Researcher: The site on small ribosomal subunit protein bS6, from Bacillota, mixes exposed hydrophobic side chains on its strands with charged neighbours. How can a binder cover the greasy surface while accommodating the charges?

The target: MNKYELLTIFSASLNDEQKDAIVEKYSRLMEKDGGKVEVVNKATPWGLRKLAYPINYKNEGFYVLYKFESTADVAKNVVSLMRIDENVLRSMCLRCDK

The starting minibinder, 83 residues long: DEDFVDLFLLLVAASLEEEDFEGYFKDKLKRFAKELLKDFSKKEVKEIFKEMEKEMEEVVPEKDLKRAEKVFKEVYKEVLENQ

Here is the predicted structure of the unmutated complex.
Amino acid sequence: MNKYELLTIFSASLNDEQKDAIVEKYSRLMEKDGGKVEVVNKATPWGLRKLAYPINYKNEGFYVLYKFESTADVAKNVVSLMRIDENVLRSMCLRCDK
Amino acid sequence: DEDFVDLFLLLVAASLEEEDFEGYFKDKLKRFAKELLKDFSKKEVKEIFKEMEKEMEEVVPEKDLKRAEKVFKEVYKEVLENQ
Repeated sequence: MNKYELLTIFSASLNDEQKDAIVEKYSRLMEKDGGKVEVVNKATPWGLRKLAYPINYKNEGFYVLYKFESTADVAKNVVSLMRIDENVLRSMCLRCDK
Repeated sequence: DEDFVDLFLLLVAASLEEEDFEGYFKDKLKRFAKELLKDFSKKEVKEIFKEMEKEMEEVVPEKDLKRAEKVFKEVYKEVLENQ
């Protein structure tokens, strides 16, 4: 089991139900082999306002940070699926425990 | 359209919520840079980092900015500047 942090931007065109569904979709993929998942900062860039001055750069997208623990194969599968998902605009997976 | 600066700002927001902001931020920013280098040249990553630093300075509270800039410059130097 390795620890990962997955920085994700989903399409802003998703409605609230679609946002919940896509966040849950990837959460369940991360949990497949008994992995643990925490969804962090799933708000748009507006969440950054709690910590800093307002951002006027790129207000598009729905931002999610996943903190999860999984096998390397599960993490690779999640990254591969996100890469071909038209509703994932950007993602970057960072391994944390090494 | 969407670029890596927005992902970086998400990382900054998460780092500011950590008890060990500097340690967390340094570790994650180094990993962020290494991921970029898989797909981009060092020159391109340096350009991305310049924009990241500019945006970070606009959003990080002034009382935390000195430490954030210190970490940012350490990582830039350590990962992106070679002799």

Modeller: It begins with two helices against those strands. Every structure and outcome here is predicted, not measured. Each mutant carries swaps in the binder and is compared with the parent, the best design so far.

Researcher: What about tryptophan in place of Leu7 and phenylalanine in place of Ala14? The leucine rests on target Leu7, Thr8, Ile9 and Arg90; the alanine grazes target Asn41 and Leu65.

Modeller: The pair is expected to hurt badly. No reliable bound arrangement emerges. Two large rings may crowd the interface, but neither can be blamed individually.

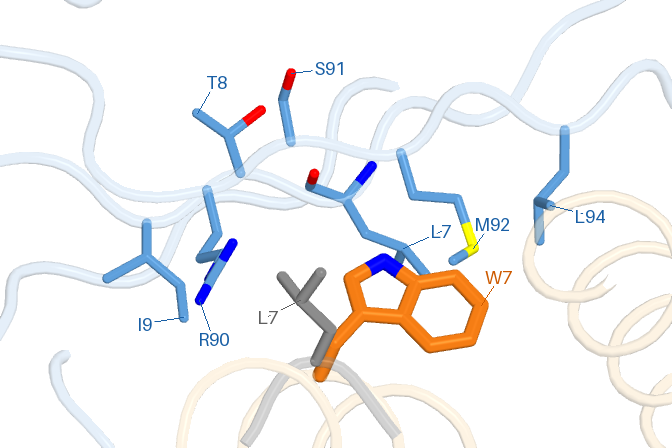
Tryptophan (orange) in place of binder Leu7 (gray), overlaid on the parent's pose, with target residues including Leu7, Ile9 and Arg90 in blue. Here and below, any dashes link polar atoms that lie close in one sampled model; only those that persist from model to model count as bonds in the text.

Researcher: And glutamate in place of Asp3, which just brushes target Ile9 and Arg90?

Modeller: That is expected to help, and this mutant becomes the parent. Glu3 lies against target Arg90 and forms a salt bridge, probably because the extra methylene brings its carboxylate within reach. Binder Leu7 also gains contact with target Ser91.

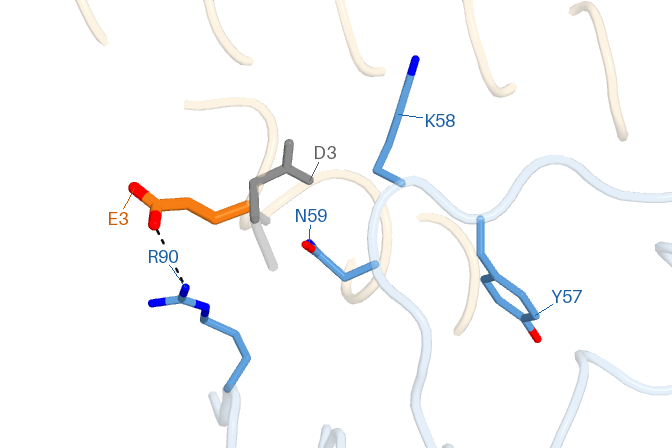
Glutamate in place of Asp3, with target Tyr57, Lys58, Asn59 and Arg90.

Researcher: Take arginine in place of Glu2 and methionine in place of Glu17. Those glutamates only skim target Lys58 and Lys42, respectively.

Modeller: Together they are expected to hurt. Met17 reaches target Val40, but Arg2 puts positive charge near target Lys58, and binder Arg31 loses contact with target Leu94. Repulsion plausibly contributes.

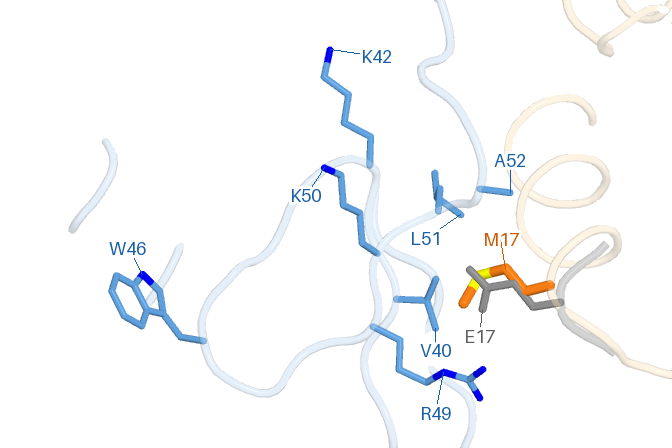
Methionine in place of Glu17, with target Val40, Lys42 and Arg49.

Researcher: What does glutamate in place of Leu16 do? That leucine has no consistent target contact.

Modeller: It is expected to hurt. Glu16 meets target Tyr53, and binder Ala13 gains target Leu51, so the contacts don't explain the loss.

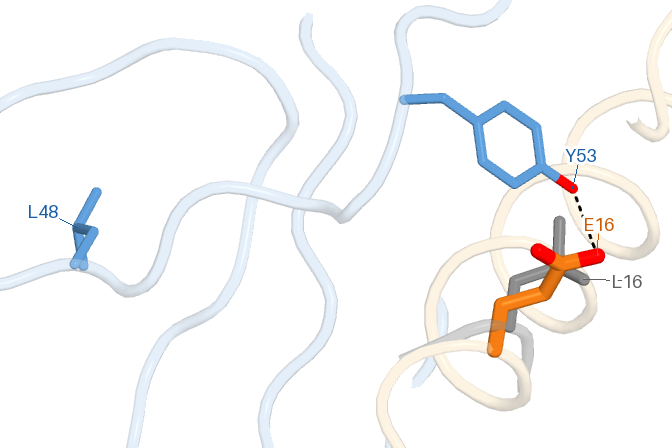
Glutamate in place of Leu16, with target Leu48 and Tyr53.

Researcher: Consider asparagine in place of Glu2, which grazes target Lys58, and leucine in place of Arg31. The arginine lies along target Leu94, Arg95 and Cys96, hydrogen bonding to the backbone of Arg95.

Modeller: This combination is expected to help, and both swaps carry forward. Asn2 has no steady partner, while Leu31 keeps target Leu94 and Cys96 without the hydrogen bond. A compact hydrophobic side chain may suit that patch, though either swap could supply the gain.

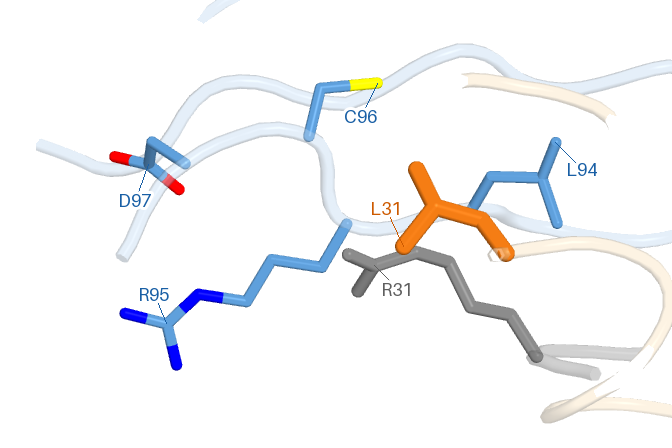
Leucine in place of Arg31, with target Leu94, Arg95 and Cys96.

Researcher: How about isoleucine in place of Asp6, which currently touches target Leu51, and valine in place of Glu51, which has no steady target contact?

Modeller: They are expected to hurt severely, even though Ile6 touches target Ile9, Leu51 and Tyr63. Isoleucine's side chain cannot hydrogen bond, and both newcomers are beta-branched, which helices tend to disfavor. Either factor could matter.

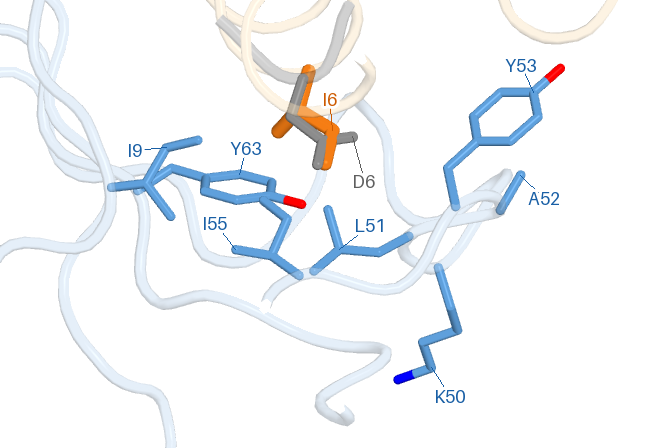
Isoleucine in place of Asp6, with target Ile9, Leu51 and Tyr63.

Researcher: And methionine in place of Leu10, with arginine in place of Glu18? The leucine sits on target Leu7 and Tyr63; the glutamate forms a salt bridge with target Lys67.

Modeller: That mutant is expected to hurt binding greatly. Met10 adds target Tyr57, Val64 and Leu65, but binder Leu11 loses target Leu7, and Arg18 faces target Lys67. Turning attraction into repulsion is a likely cause, although methionine may share the blame.

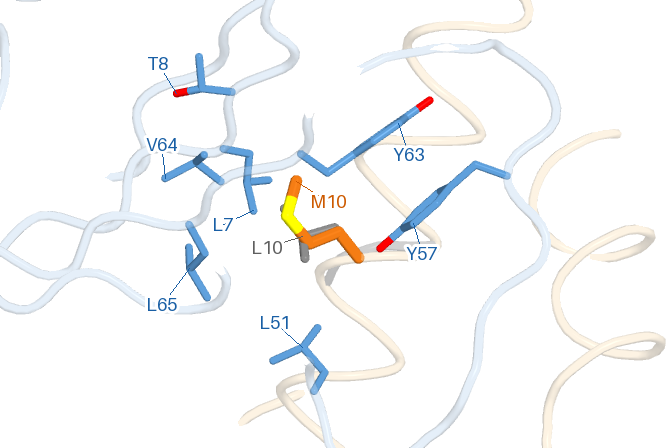
Methionine in place of Leu10, with the parent overlaid on the new pose beside target Leu7, Tyr63 and Leu65.

Researcher: What of leucine in place of Asp1, which lacks a steady target partner, and valine in place of Glu35, which leans on target Met92?

Modeller: These are expected to hurt. Leu1 finds no partner, and Val35 keeps the same one. Target Arg90 trades its salt bridge with binder Glu3 for one with binder Asp6, perhaps reflecting a less favorable seating.

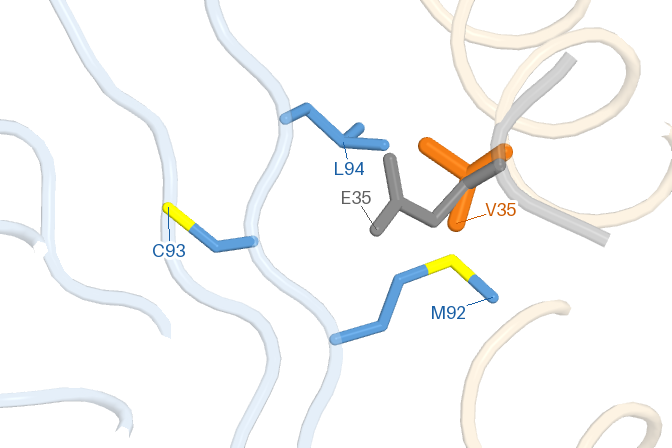
Valine in place of Glu35, with target Met92, Cys93 and Leu94.

Researcher: Suppose there is leucine in place of Phe4 and arginine in place of Lys28. The phenylalanine touches target Met92; the lysine touches target Cys96 and pairs with target Glu5.

Modeller: The two are expected to help, and both enter the parent. Leu4 lies against target Arg90, while Arg28 keeps the lysine's contacts, salt bridge included. A smaller residue at position 4 may fit better, or arginine's broad charged group may pair better.

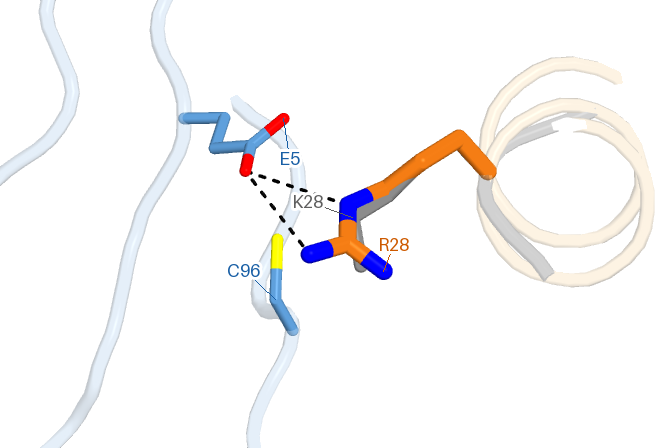
Arginine in place of Lys28, with the parent overlaid on the new pose beside target Glu5 and Cys96.

Researcher: Then what about isoleucine in place of Leu4, which rests against target Arg90?

Modeller: It is expected to make little difference, so the parent stays. Ile4 touches the same arginine, suggesting that either branching pattern fits.

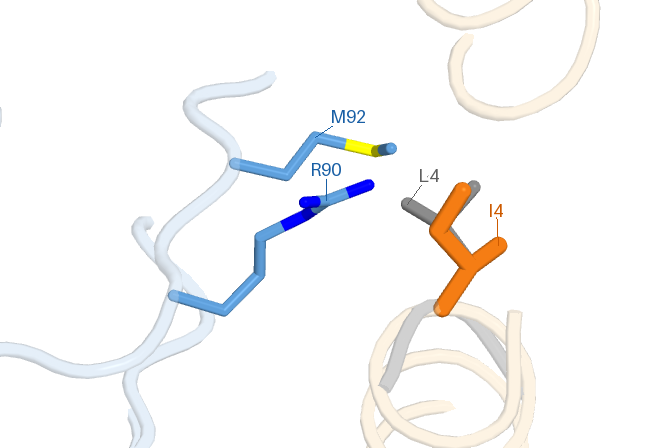
Isoleucine in place of Leu4, with target Arg90 and Met92.

Researcher: And isoleucine in place of Leu4 again, beside target Arg90, plus methionine in place of Ala13, which nestles against target Leu51 and Ile55?

Modeller: This pairing is expected to hurt. Ile4 keeps its contact, but Met13 meets target Pro45 and Trp46 instead of alanine's partners. Since isoleucine alone is neutral, methionine is the likely cause, perhaps by shifting the helix against the target's loop.

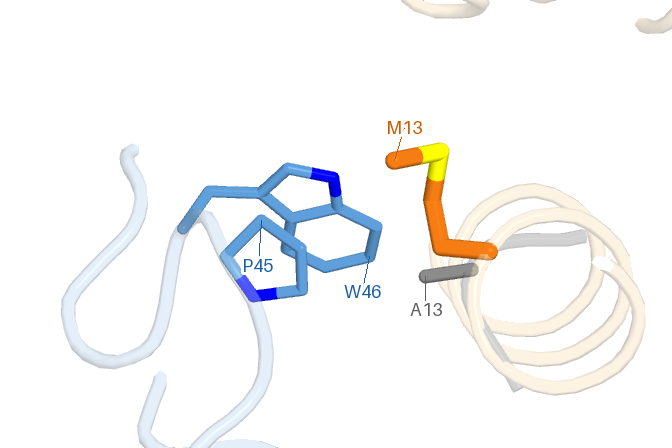
Methionine in place of Ala13, with the parent overlaid on the new pose beside target Pro45 and Trp46.

Researcher: What happens with serine in place of Leu4 and phenylalanine in place of Leu31? The former leucine touches target Arg90, the latter target Leu94 and Cys96.

Modeller: They are expected to hurt a great deal. Ser4 hydrogen bonds to target Arg90, which loses its salt bridge with binder Glu3. Phe31 touches target Leu94 and Arg95. Binder Arg28 gains target Leu94 as binder Glu35 loses it, and binder Leu7 leaves target Ser91. Both helices seem unsettled, and either swap could be responsible.

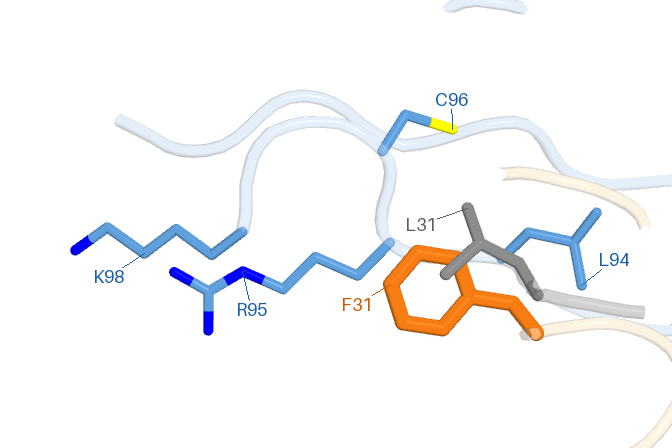
Phenylalanine in place of Leu31, with target Leu94, Arg95 and Cys96.

Researcher: Take aspartate in place of Glu3, the salt bridge partner of target Arg90, with glutamate in place of Leu16, which now touches target Tyr53.

Modeller: These swaps are expected to hurt heavily, leaving no trustworthy model of the complex. Shortening residue 3 probably sacrifices the bridge, and Glu16 is unfavorable by itself in an earlier parent.

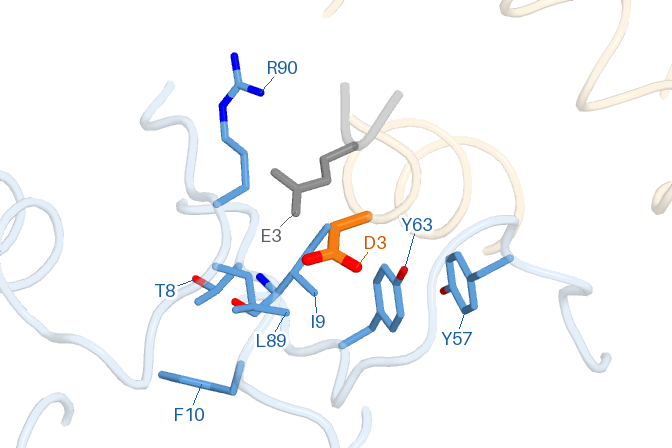
Aspartate in place of Glu3, overlaid on the parent's pose, with target Ile9, Tyr57 and Arg90.

Researcher: How about leucine in place of Glu35 and isoleucine in place of Leu36? Both originals touch target Met92, and the glutamate also reaches target Leu94.

Modeller: The change is expected to hurt. Leu35 keeps both partners, but Ile36 hardly reaches target Met92, and binder Leu7 loses target Ser91. Looser packing may outweigh a new salt bridge between binder Glu17 and target Arg49.

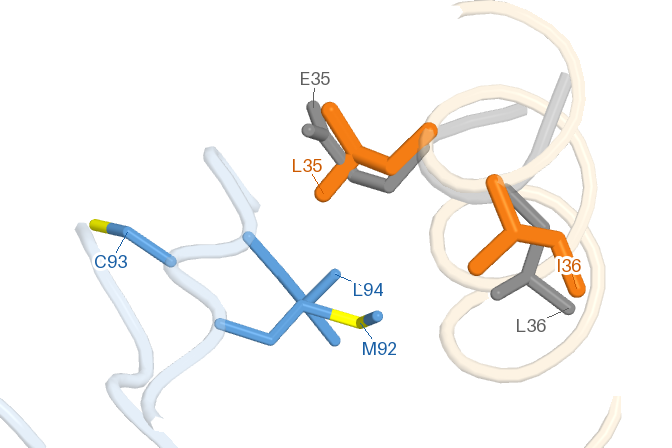
Leucine in place of Glu35 and isoleucine in place of Leu36, with target Met92, Cys93 and Leu94.

Researcher: And valine in place of Phe32, whose ring spans target Leu7 and Met92?

Modeller: Valine is expected to hurt. It touches target Met92 and Leu94 but misses target Leu7, and binder Glu35 loses target Leu94. It is probably too short to cover the same hydrophobic surface.

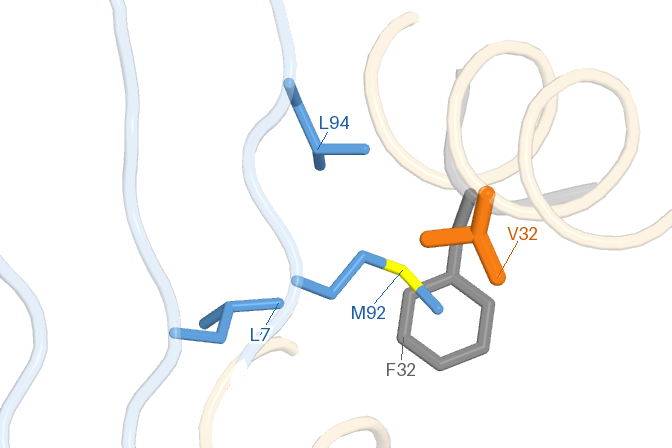
Valine in place of Phe32, with target Leu7, Met92 and Leu94.

Researcher: Consider aspartate in place of Asn2, which skims target Asn59, and histidine in place of Leu11, which rests on target Leu7.

Modeller: Together they are expected to hurt sharply. Asp2 makes a backbone hydrogen bond with target Asn59, and His11 still meets target Leu7. Burying a polar ring against that leucine may be costly, though its effect isn't isolated.

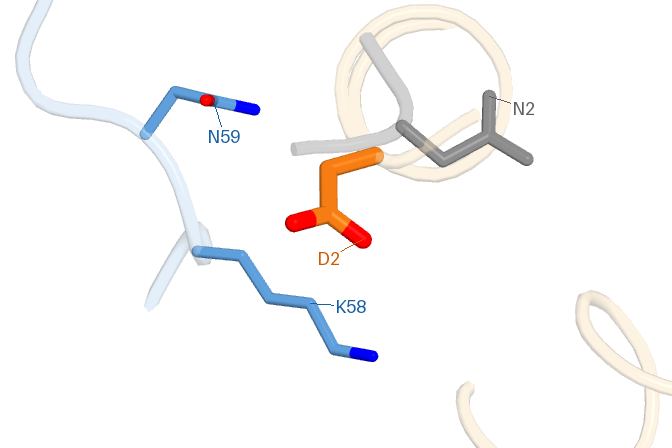
Aspartate in place of Asn2, with target Lys58 and Asn59.

Researcher: What about phenylalanine in place of Leu7, with glutamate in place of Leu16? The first leucine contacts target Leu7, Thr8, Ile9, Arg90 and Ser91, the second target Tyr53.

Modeller: That is expected to hurt badly. Phe7 keeps those partners and adds target Met92, while Glu16 has no steady contact. The ring may be too bulky, but Glu16 is already a suspect.

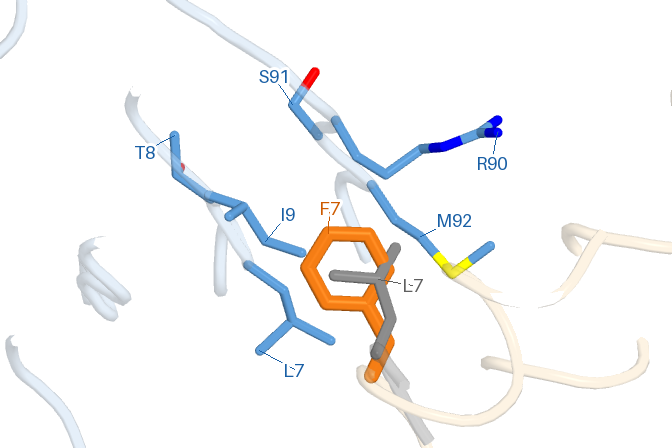
Phenylalanine in place of binder Leu7, with the parent overlaid on the new pose beside target Ile9, Arg90 and Met92.

Researcher: And glutamate in place of Ala13, with glutamine in place of Glu18? The alanine touches target Leu51 and Ile55; Glu18 forms salt bridges with target Arg49 and Lys67.

Modeller: They are expected to leave binding about the same, so the parent stands. Glu13 touches target Lys42 and Ile55, bridges to target Arg49 and hydrogen bonds to target Tyr57, while Gln18 only brushes target Lys67. Gains and losses may cancel.

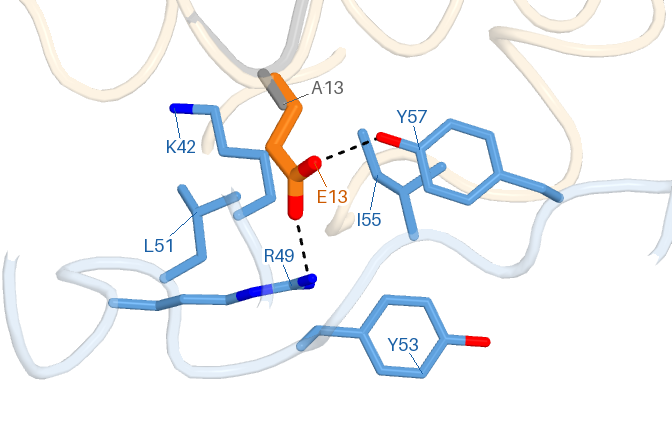
Glutamate in place of Ala13, with target Lys42, Arg49, Ile55 and Tyr57.

Researcher: Which design is best overall?

Modeller: The one carrying Asn2, Glu3, Leu4, Arg28 and Leu31. It has a confidently modelled interface and is predicted to be far better than the start.

Its sequence: DNELVDLFLLLVAASLEEEDFEGYFKDRLKLFAKELLKDFSKKEVKEIFKEMEKEMEEVVPEKDLKRAEKVFKEVYKEVLENQ

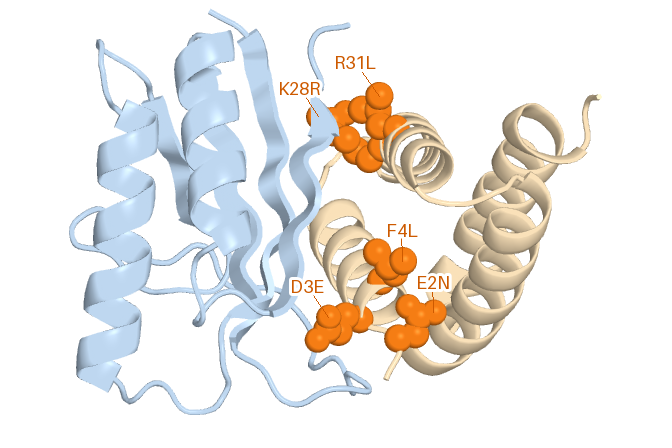
The final complex, with the target pale blue, the binder pale orange and side chains differing from the start as orange spheres.

Researcher: So what does this target want from a binder?

Modeller: The predictions favor a hydrophobic centre, with binder Leu7, Leu10, Leu11 and Phe32 around target Leu7, binder Leu36 on target Met92, and binder Leu31 on target Leu94 and Cys96. Binder position 4 accepts leucine or isoleucine.

Around that centre, they favor complementary polar groups: binder Glu3 reaching target Arg90, binder Arg28 pairing with target Glu5, and an acid such as binder Glu18 near target Arg49 and Lys67. Binder Asp6 hydrogen bonds to target Asn59 and Tyr63.

They disfavor shortening binder Glu3 or Phe32, glutamate at 16 and probably methionine at 13. Less certainly, because the swaps come in pairs, they argue against aromatic rings at binder position 7, a polar residue at 11, and positive charges facing the target's lysines. Extra contacts alone are no assurance of better predicted binding.